Substitutions in a minibinder designed against a HigB family toxin

The target was a type II toxin-antitoxin system HigB family toxin from Cyanophyceae.

Target sequence: MRIIKKSRIKEYWEKYPDAEASLITWTKFIENQTWNSPTELSASSIFRPDPVKNLVVFNIGGNKYRLITYIDYTNQIIFIRDFLTHAEYEKNKWKNDAWFNS

Starting binder sequence: SYIDRLIAQAAFLLVALNRGPKGARRRRIFRRLERRWRELKRWYEENPDYEDYDSIAYLLDTIRKALEKARRSQ

Folding the sequences together gives this model.
Amino acid sequence: MRIIKKSRIKEYWEKYPDAEASLITWTKFIENQTWNSPTELSASSIFRPDPVKNLVVFNIGGNKYRLITYIDYTNQIIFIRDFLTHAEYEKNKWKNDAWFNS
Amino acid sequence: SYIDRLIAQAAFLLVALNRGPKGARRRRIFRRLERRWRELKRWYEENPDYEDYDSIAYLLDTIRKALEKARRSQ
């Protein structure tokens, strides 16, 4: 898949240096994926992708962080929506994203 | 930033078009996406040193193909 605005991933690990190795690995992993559906994506055990309505949430740095994305399966594009600590993720504010219910 | 908003708006409209809207809603999404594509293309041509230049190029081409497909389905 193609990641749109890959530089956002670098911005995240500059803010959270302990996420760097995991975010680099995630980036390389995504670039080698060709998922055609949420069912196919959910079968992955690495990064534990979790479809939640129209968004997909990945575990980064074990359980420390959540990477919020949108996947366009037709065009094989992944859009970066947010990067959250576990605590921020649990507050559910990320569900206010315009793409979540769209 | 201006470019971050433009990318997000264009991406949102591309996703909306891909969901197969019909009638007046389809025409409205198509026109808005076409406008965002022209704005994004102009910015792309004016900013060749942008760090995510390849992402913009890919998104521009993807949107162009989607707009062409939507025209043909009429």

All structures and outcomes described here were predicted by computation, and none was measured in an experiment.

The first round tested p.Ala11Met in the binder's first helix, where alanine rested against target Phe79 and Trp99. It came out behind the starting design in the prediction. Methionine also reached target Ile77, but binder Phe12, Asn18 and Leu59 lost contacts, suggesting that its bulk displaced neighbouring side chains.

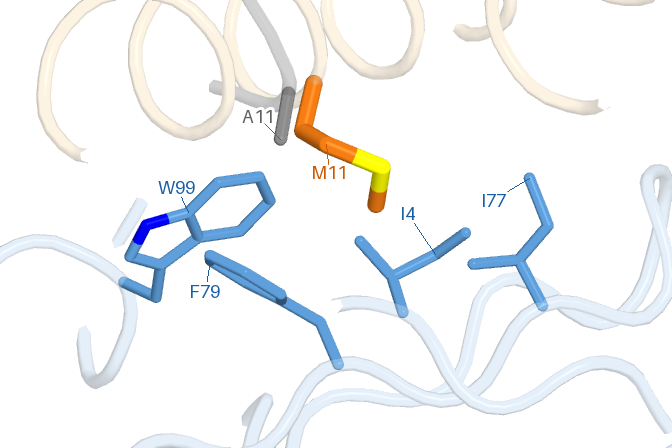
The p.Ala11Met substitution near target Ile77, Phe79 and Trp99, with the old side chain gray, the new one orange and target residues blue. In every panel, a dashed line is a polar contact in that particular model; only those that persist from model to model count as bonds in the text.

Round 2 introduced p.Asp4Gln in the same helix, replacing an aspartate that formed a salt bridge with target Lys5. The variant came out far behind, with no reliable placement on the target. Removing the negative charge probably cost the helix an anchor.

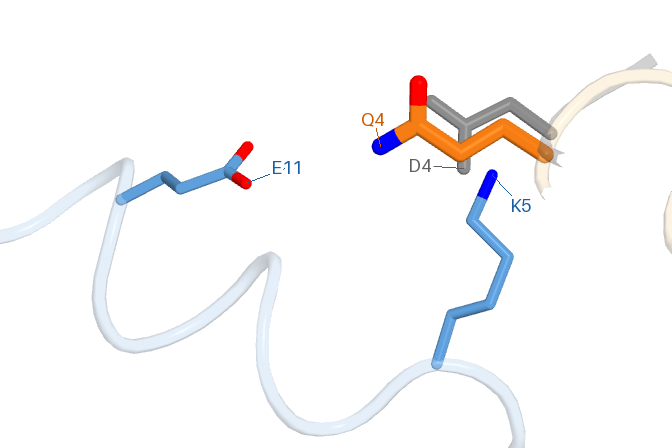
The p.Asp4Gln substitution with target Lys5 and Glu11.

In round 3, p.Val15Ile altered a first-helix residue lying against target Tyr70. It came out ahead in the prediction and became the parent, the design on which further substitutions were made. Isoleucine touched both Tyr70 and Trp99 of the target, and its extra carbon may have improved the fit in this background.

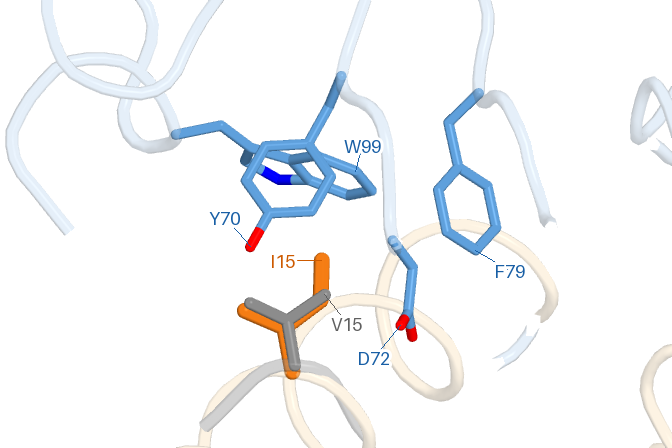
The p.Val15Ile substitution with target Tyr70, Phe79 and Trp99.

Round 4 combined p.Asp4Glu, at the salt bridge to target Lys5, with p.Ala11Met, beside target Phe79 and Trp99. The pair fell far behind the parent, and no dependable complex was predicted. Methionine had already fared poorly alone, so the effect of lengthening the acidic side chain remained unclear.

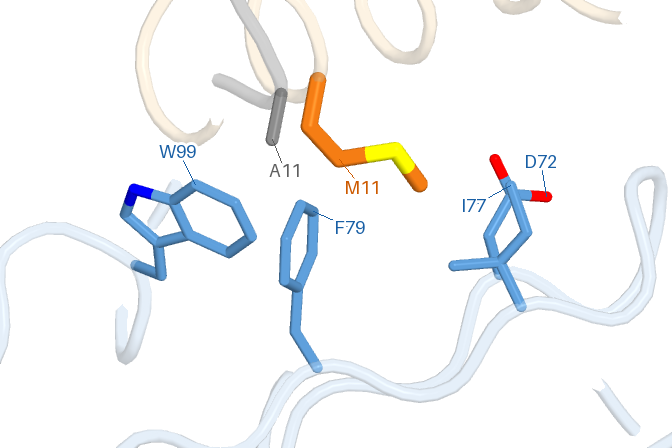
The p.Ala11Met substitution with target Ile77, Phe79 and Trp99.

Round 5 tried p.Asp4Trp, replacing the aspartate that lay against and paired with target Lys5. The prediction put it far behind. Tryptophan still touched the lysine but could not form a salt bridge, suggesting that contact alone did not make up for the charge.

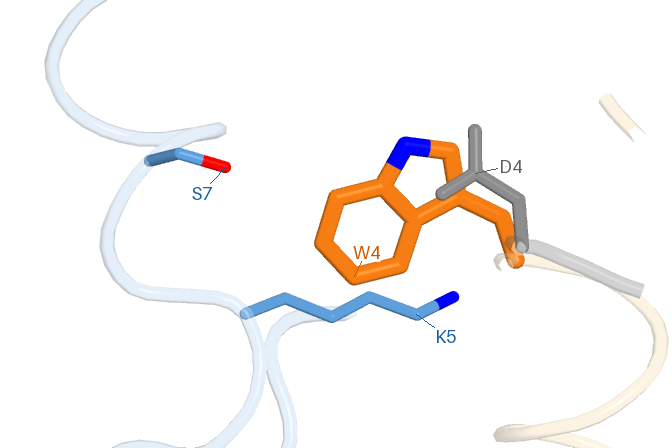
The p.Asp4Trp substitution with target Lys5 and Ser7.

Binder Phe12, in the first helix, covered target Ala98, Trp99 and Ser102 before p.Phe12Tyr in round 6. The variant came out level with the parent and was not kept. Tyrosine met the same residues, so the ring apparently did the work and the hydroxyl added little.

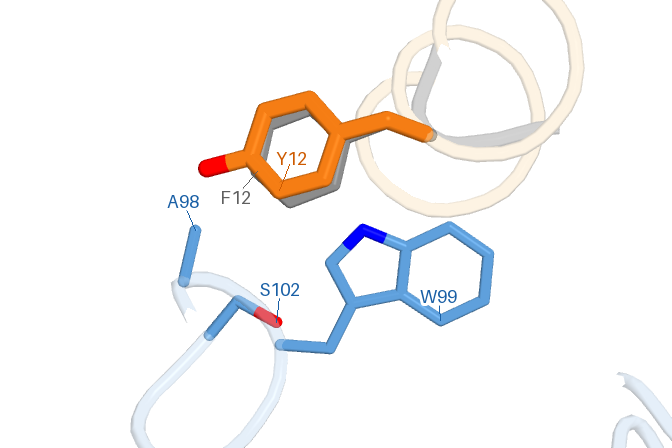
The p.Phe12Tyr substitution with target Ala98, Trp99 and Ser102.

Round 7 paired p.Asn18Gln with p.Asp52Trp. First-helix Asn18 hydrogen-bonded to target Asp72, while Asp52, in a binder loop, touched target Lys5 and bonded to the Lys6 and Ser7 backbone and the Ser7 side chain. This variant came out far behind. Glutamine added a bond to target Asn75, but tryptophan merely leaned on target Lys6 and Ser7, and binder Glu51 and Ser55 lost contacts. Disruption of the loop's hydrogen bonds was the likelier cause.

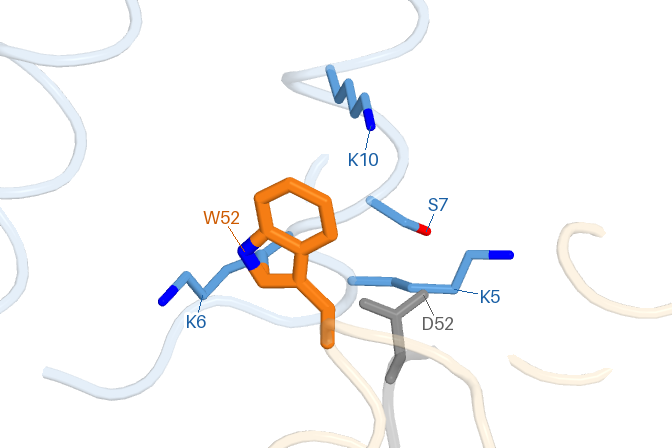
The p.Asp52Trp substitution with target Lys5, Lys6 and Ser7.

In round 8, p.Asn18Gln, at the bond to target Asp72, was joined by p.Ser55Asp in the third helix, where serine touched target Ile4 and bonded to the Lys5 backbone. The pair came out ahead in the prediction, and both were carried forward. Gln18 bonded to target Asp72 and Asn75. Asp55 stayed against target Ile4, formed a salt bridge with Arg2 and bonded to the Lys6 backbone, while binder Tyr50 gained a bond to target Lys5. The longer amide and the acid facing a basic segment could both have helped.

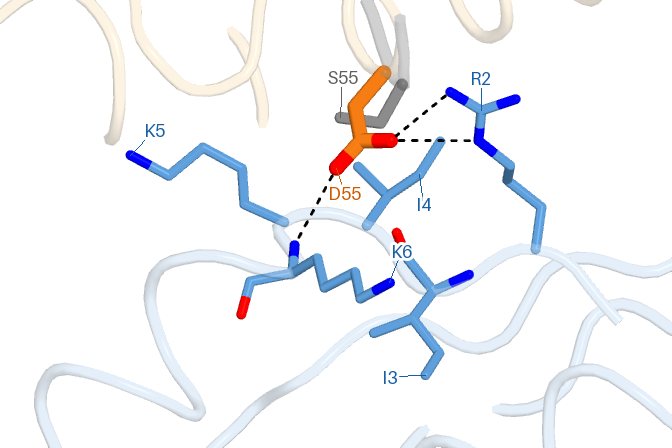
The p.Ser55Asp substitution with target Arg2, Ile4, Lys5 and Lys6.

Round 9 made p.Asp52Arg, p.Tyr58Phe and p.Leu59Val. Asp52 engaged target Lys5 and Ser7, while in the third helix Tyr58 lay against target Arg2 and Ile77, and Leu59 against Phe79. The combination finished far behind, without a credible docked arrangement. Placing a positive charge beside the target's lysines was a plausible cause, though the lost hydroxyl and shorter hydrophobic side chain may have contributed.

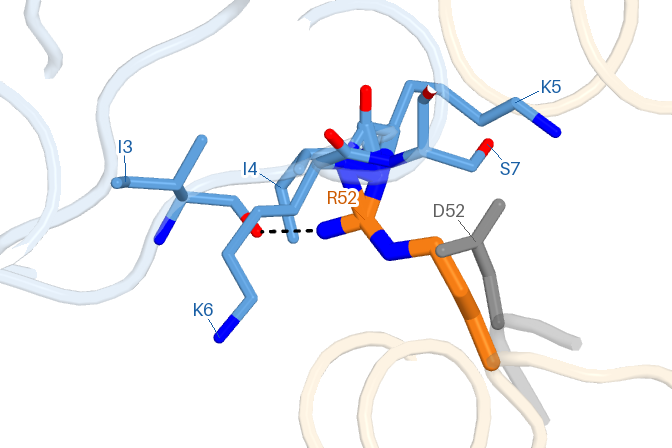
The p.Asp52Arg substitution with target Lys5, Lys6 and Ser7.

Round 10 introduced p.Ile7Met, p.Ala8Ile and p.Leu14Ile along the first helix. Ile7 touched target Lys5, Ala8 grazed target Arg81 and Trp99, and Leu14 brushed target Asp72 and Asn75. The prediction placed the variant far behind. The new residues made much the same contacts, but binder Gln18 and Arg19 lost hydrogen bonds to target Asn75 and Ser102, respectively. The helix may have shifted, although the contacts did not explain so large a drop.

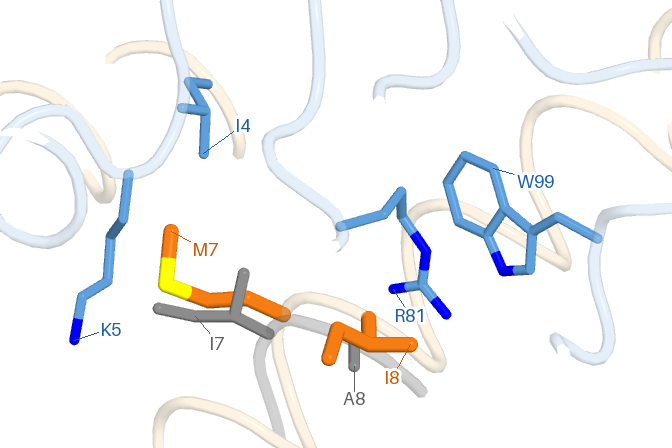
The p.Ile7Met and p.Ala8Ile substitutions with target Lys5, Arg81 and Trp99.

In round 11, p.Thr62Ser removed a methyl group from a third-helix residue touching target Asn75 and Ile77. It came out ahead and became the parent. Serine retained only the Asn75 contact, and the backbone of binder Asp54 lost a bond to target Arg2. These losses offered no clear explanation for the gain.

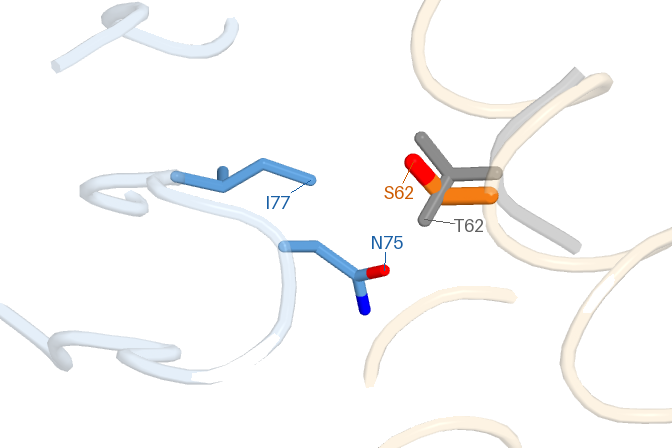
The p.Thr62Ser substitution with target Asn75 and Ile77.

Round 12 combined p.Ala8Asp, p.Ala11Gly and p.Arg26Ala. Ala8 lay just within reach of target Arg81 and Trp99, Ala11 rested on target Phe79 and Trp99, and second-helix Arg26 had no persistent target contact. The set came out ahead in the prediction, and all three were retained. Asp8 formed salt bridges with target Arg8 and Arg81, Gly11 only skimmed the aromatic rings, and Ala26 made no lasting contact. Binder Asp55 and Leu59 gained contacts with target Lys5 and Ile4, respectively. Charge pairing and a closer approach were plausible reasons, but no substitution was isolated.

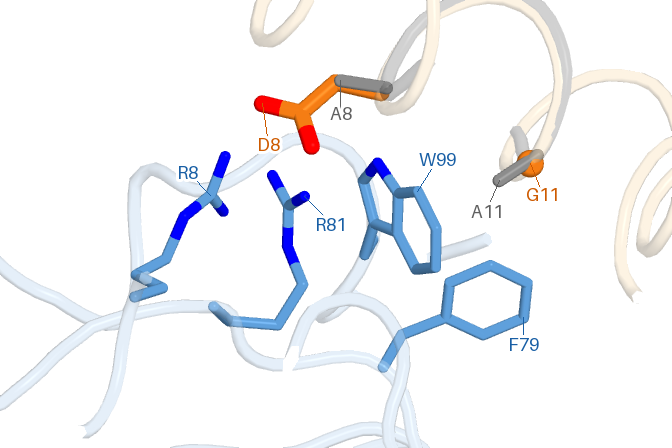
The p.Ala8Asp and p.Ala11Gly substitutions with target Arg8, Phe79, Arg81 and Trp99.

Round 13 tested p.Ile7Tyr, where isoleucine grazed target Ile4 and Lys5, with p.Ile15Leu, at the contact with target Tyr70 and Trp99. The variant came out behind. Tyr7 pressed against its target neighbours and bonded to Arg8, and Leu15 additionally reached target Asp72 and Phe79, while binder Asp55 lost touch with target Lys5. Broader contact therefore did not ensure a better prediction, and the cause was unclear.

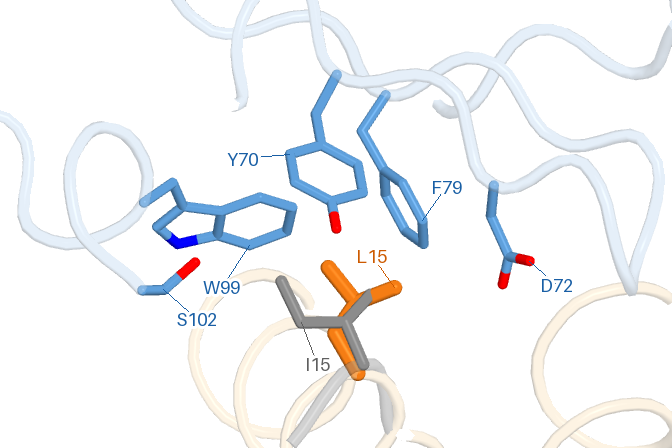
The p.Ile15Leu substitution with target Tyr70, Asp72, Phe79 and Trp99.

Round 14 brought together p.Asp8Pro, p.Leu14Gln and p.Ile15Met. Asp8 paired with target Arg8 and Arg81, Leu14 lightly touched target Asp72, Asn75 and Phe79, and Ile15 met target Tyr70 and Trp99. The result fell far behind the parent. The salt bridges disappeared, Gln14 remained peripheral and Met15 kept only Tyr70. Besides removing the charge, proline probably distorted the first helix.

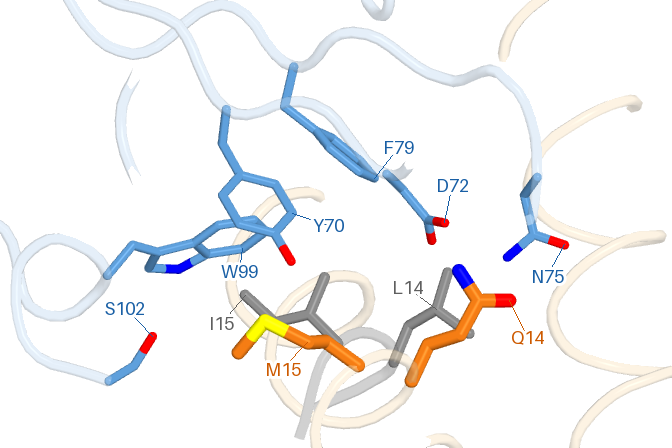
The p.Ile15Met and p.Leu14Gln substitutions with target Tyr70, Asp72, Asn75 and Trp99.

In round 15, p.Asp8Gln, p.Gln18His and p.Asp52Leu replaced residues engaging target Arg8 and Arg81, Asp72 and Asn75, and Lys5 and Ser7, respectively. The variant came out far behind in the prediction. Gln8 only brushed the arginines, His18 rested on target Thr74, and Leu52 kept its neighbours without hydrogen bonds. Losing polar pairings at all these sites likely explained the decline.

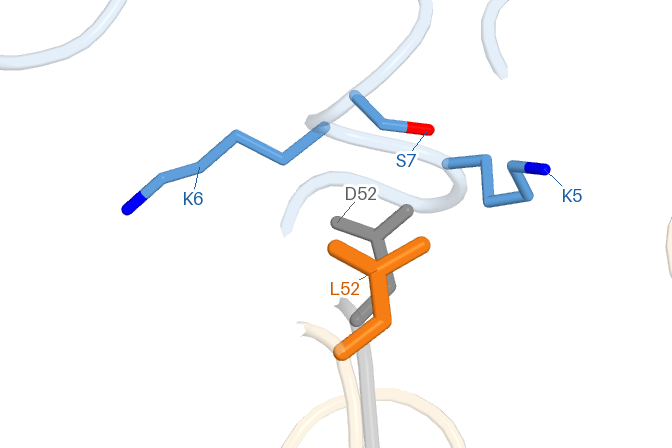
The p.Asp52Leu substitution with target Lys5, Lys6 and Ser7.

Round 16 made p.Leu59Lys, where leucine nestled against target Ile4 and Phe79. It came out far behind, and its position on the target could not be predicted with confidence. A charged amine was probably ill suited to this hydrophobic patch on a basic surface.

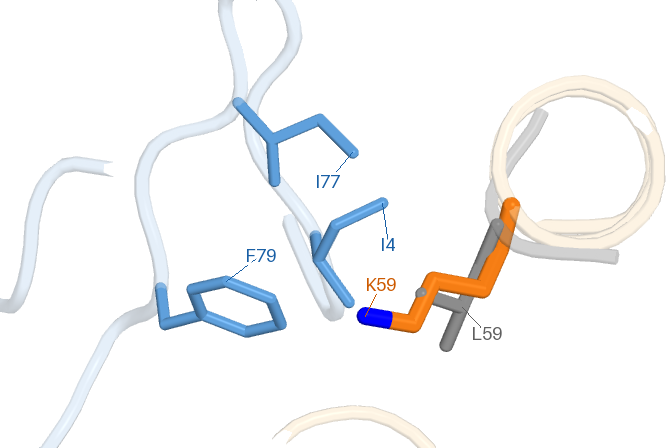
The p.Leu59Lys substitution with target Ile4, Ile77 and Phe79.

In round 17, p.Ile15Val restored the starting residue where isoleucine touched target Tyr70 and Trp99. The prediction was essentially unchanged, and isoleucine stayed. Valine touched only Tyr70, suggesting that the extra Trp99 contact mattered less in this parent than in round 3.

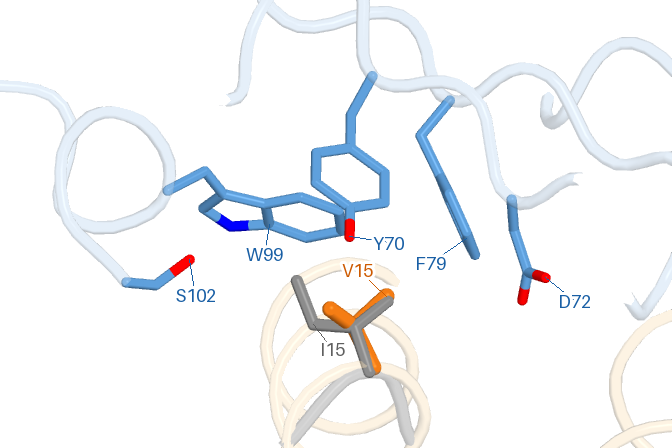
The p.Ile15Val substitution with target Tyr70 and Trp99.

Round 18 paired p.Gly11Val, close to target Phe79 and Trp99, with p.Tyr58Gln, where tyrosine lay against target Arg2 and Ile77 and bonded to the Asn75 backbone. The pair came out far behind and yielded no trustworthy model of the complex. Crowding at position 11, loss of the ring at 58, or both could have been responsible.

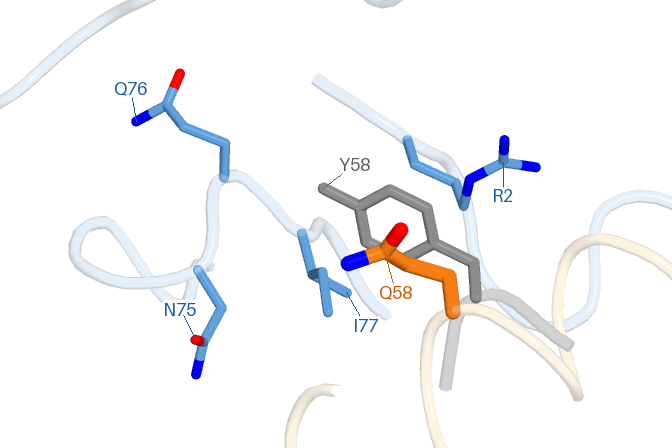
The p.Tyr58Gln substitution with target Arg2, Asn75 and Ile77.

Round 19 tested p.Glu51Tyr, at a binder loop residue touching target Ser7. It came out about even with the parent and was not adopted. Tyrosine kept that contact amid small changes nearby, suggesting that this position did not need a negative charge.

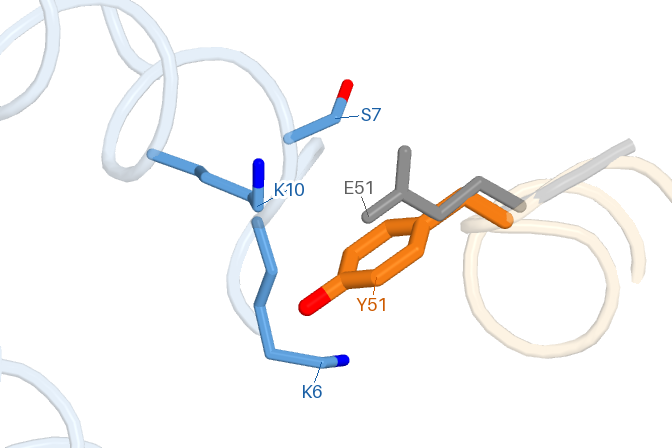
The p.Glu51Tyr substitution with target Lys6, Ser7 and Lys10.

The best design overall was that of round 12, carrying p.Ala8Asp, p.Ala11Gly, p.Val15Ile, p.Asn18Gln, p.Arg26Ala, p.Ser55Asp and p.Thr62Ser. It came out far ahead of the starting design, with a confidently predicted interface.

Final binder sequence: SYIDRLIDQAGFLLIALQRGPKGARARRIFRRLERRWRELKRWYEENPDYEDYDDIAYLLDSIRKALEKARRSQ

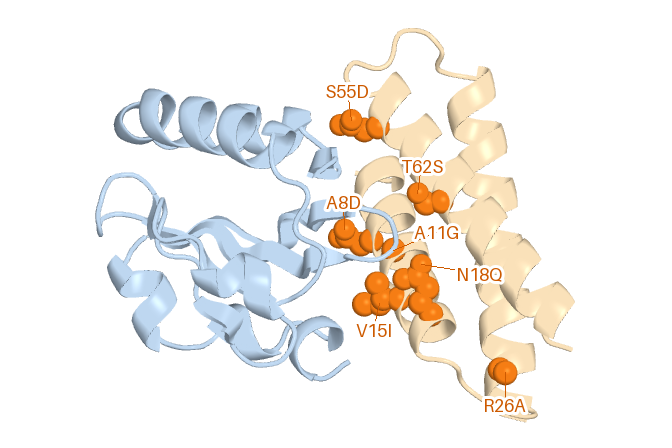
The whole final complex, with the target pale blue, the binder pale orange and side chains that differ from the start as orange spheres.

The predictions favored a binder that met this target's basic residues with aspartates: position 4 at target Lys5 and Arg8, position 8 at Arg8 and Arg81, position 52 at Lys5 and the Ser7 hydrogen bonds, and position 55 at Arg2. They also favored hydrophobic cover, with an aromatic ring at binder position 12 over target Trp99, isoleucine or valine at 15 against Tyr70, and leucine at 59 against Ile4 and Phe79. Around target Asn75, the preferred design used binder Gln18, which also bonded to target Asp72, together with Tyr58 and a small Ser62. Binder position 51 tolerated tyrosine.

The changes the predictions suggested avoiding were loss of the aspartate at binder position 4, 8 or 52, anything larger than alanine at 11, lysine at 59 and proline within the first helix. The evidence for positions 8, 18, 52, 55 and 58, and for proline, came only from combined substitutions and was correspondingly less certain.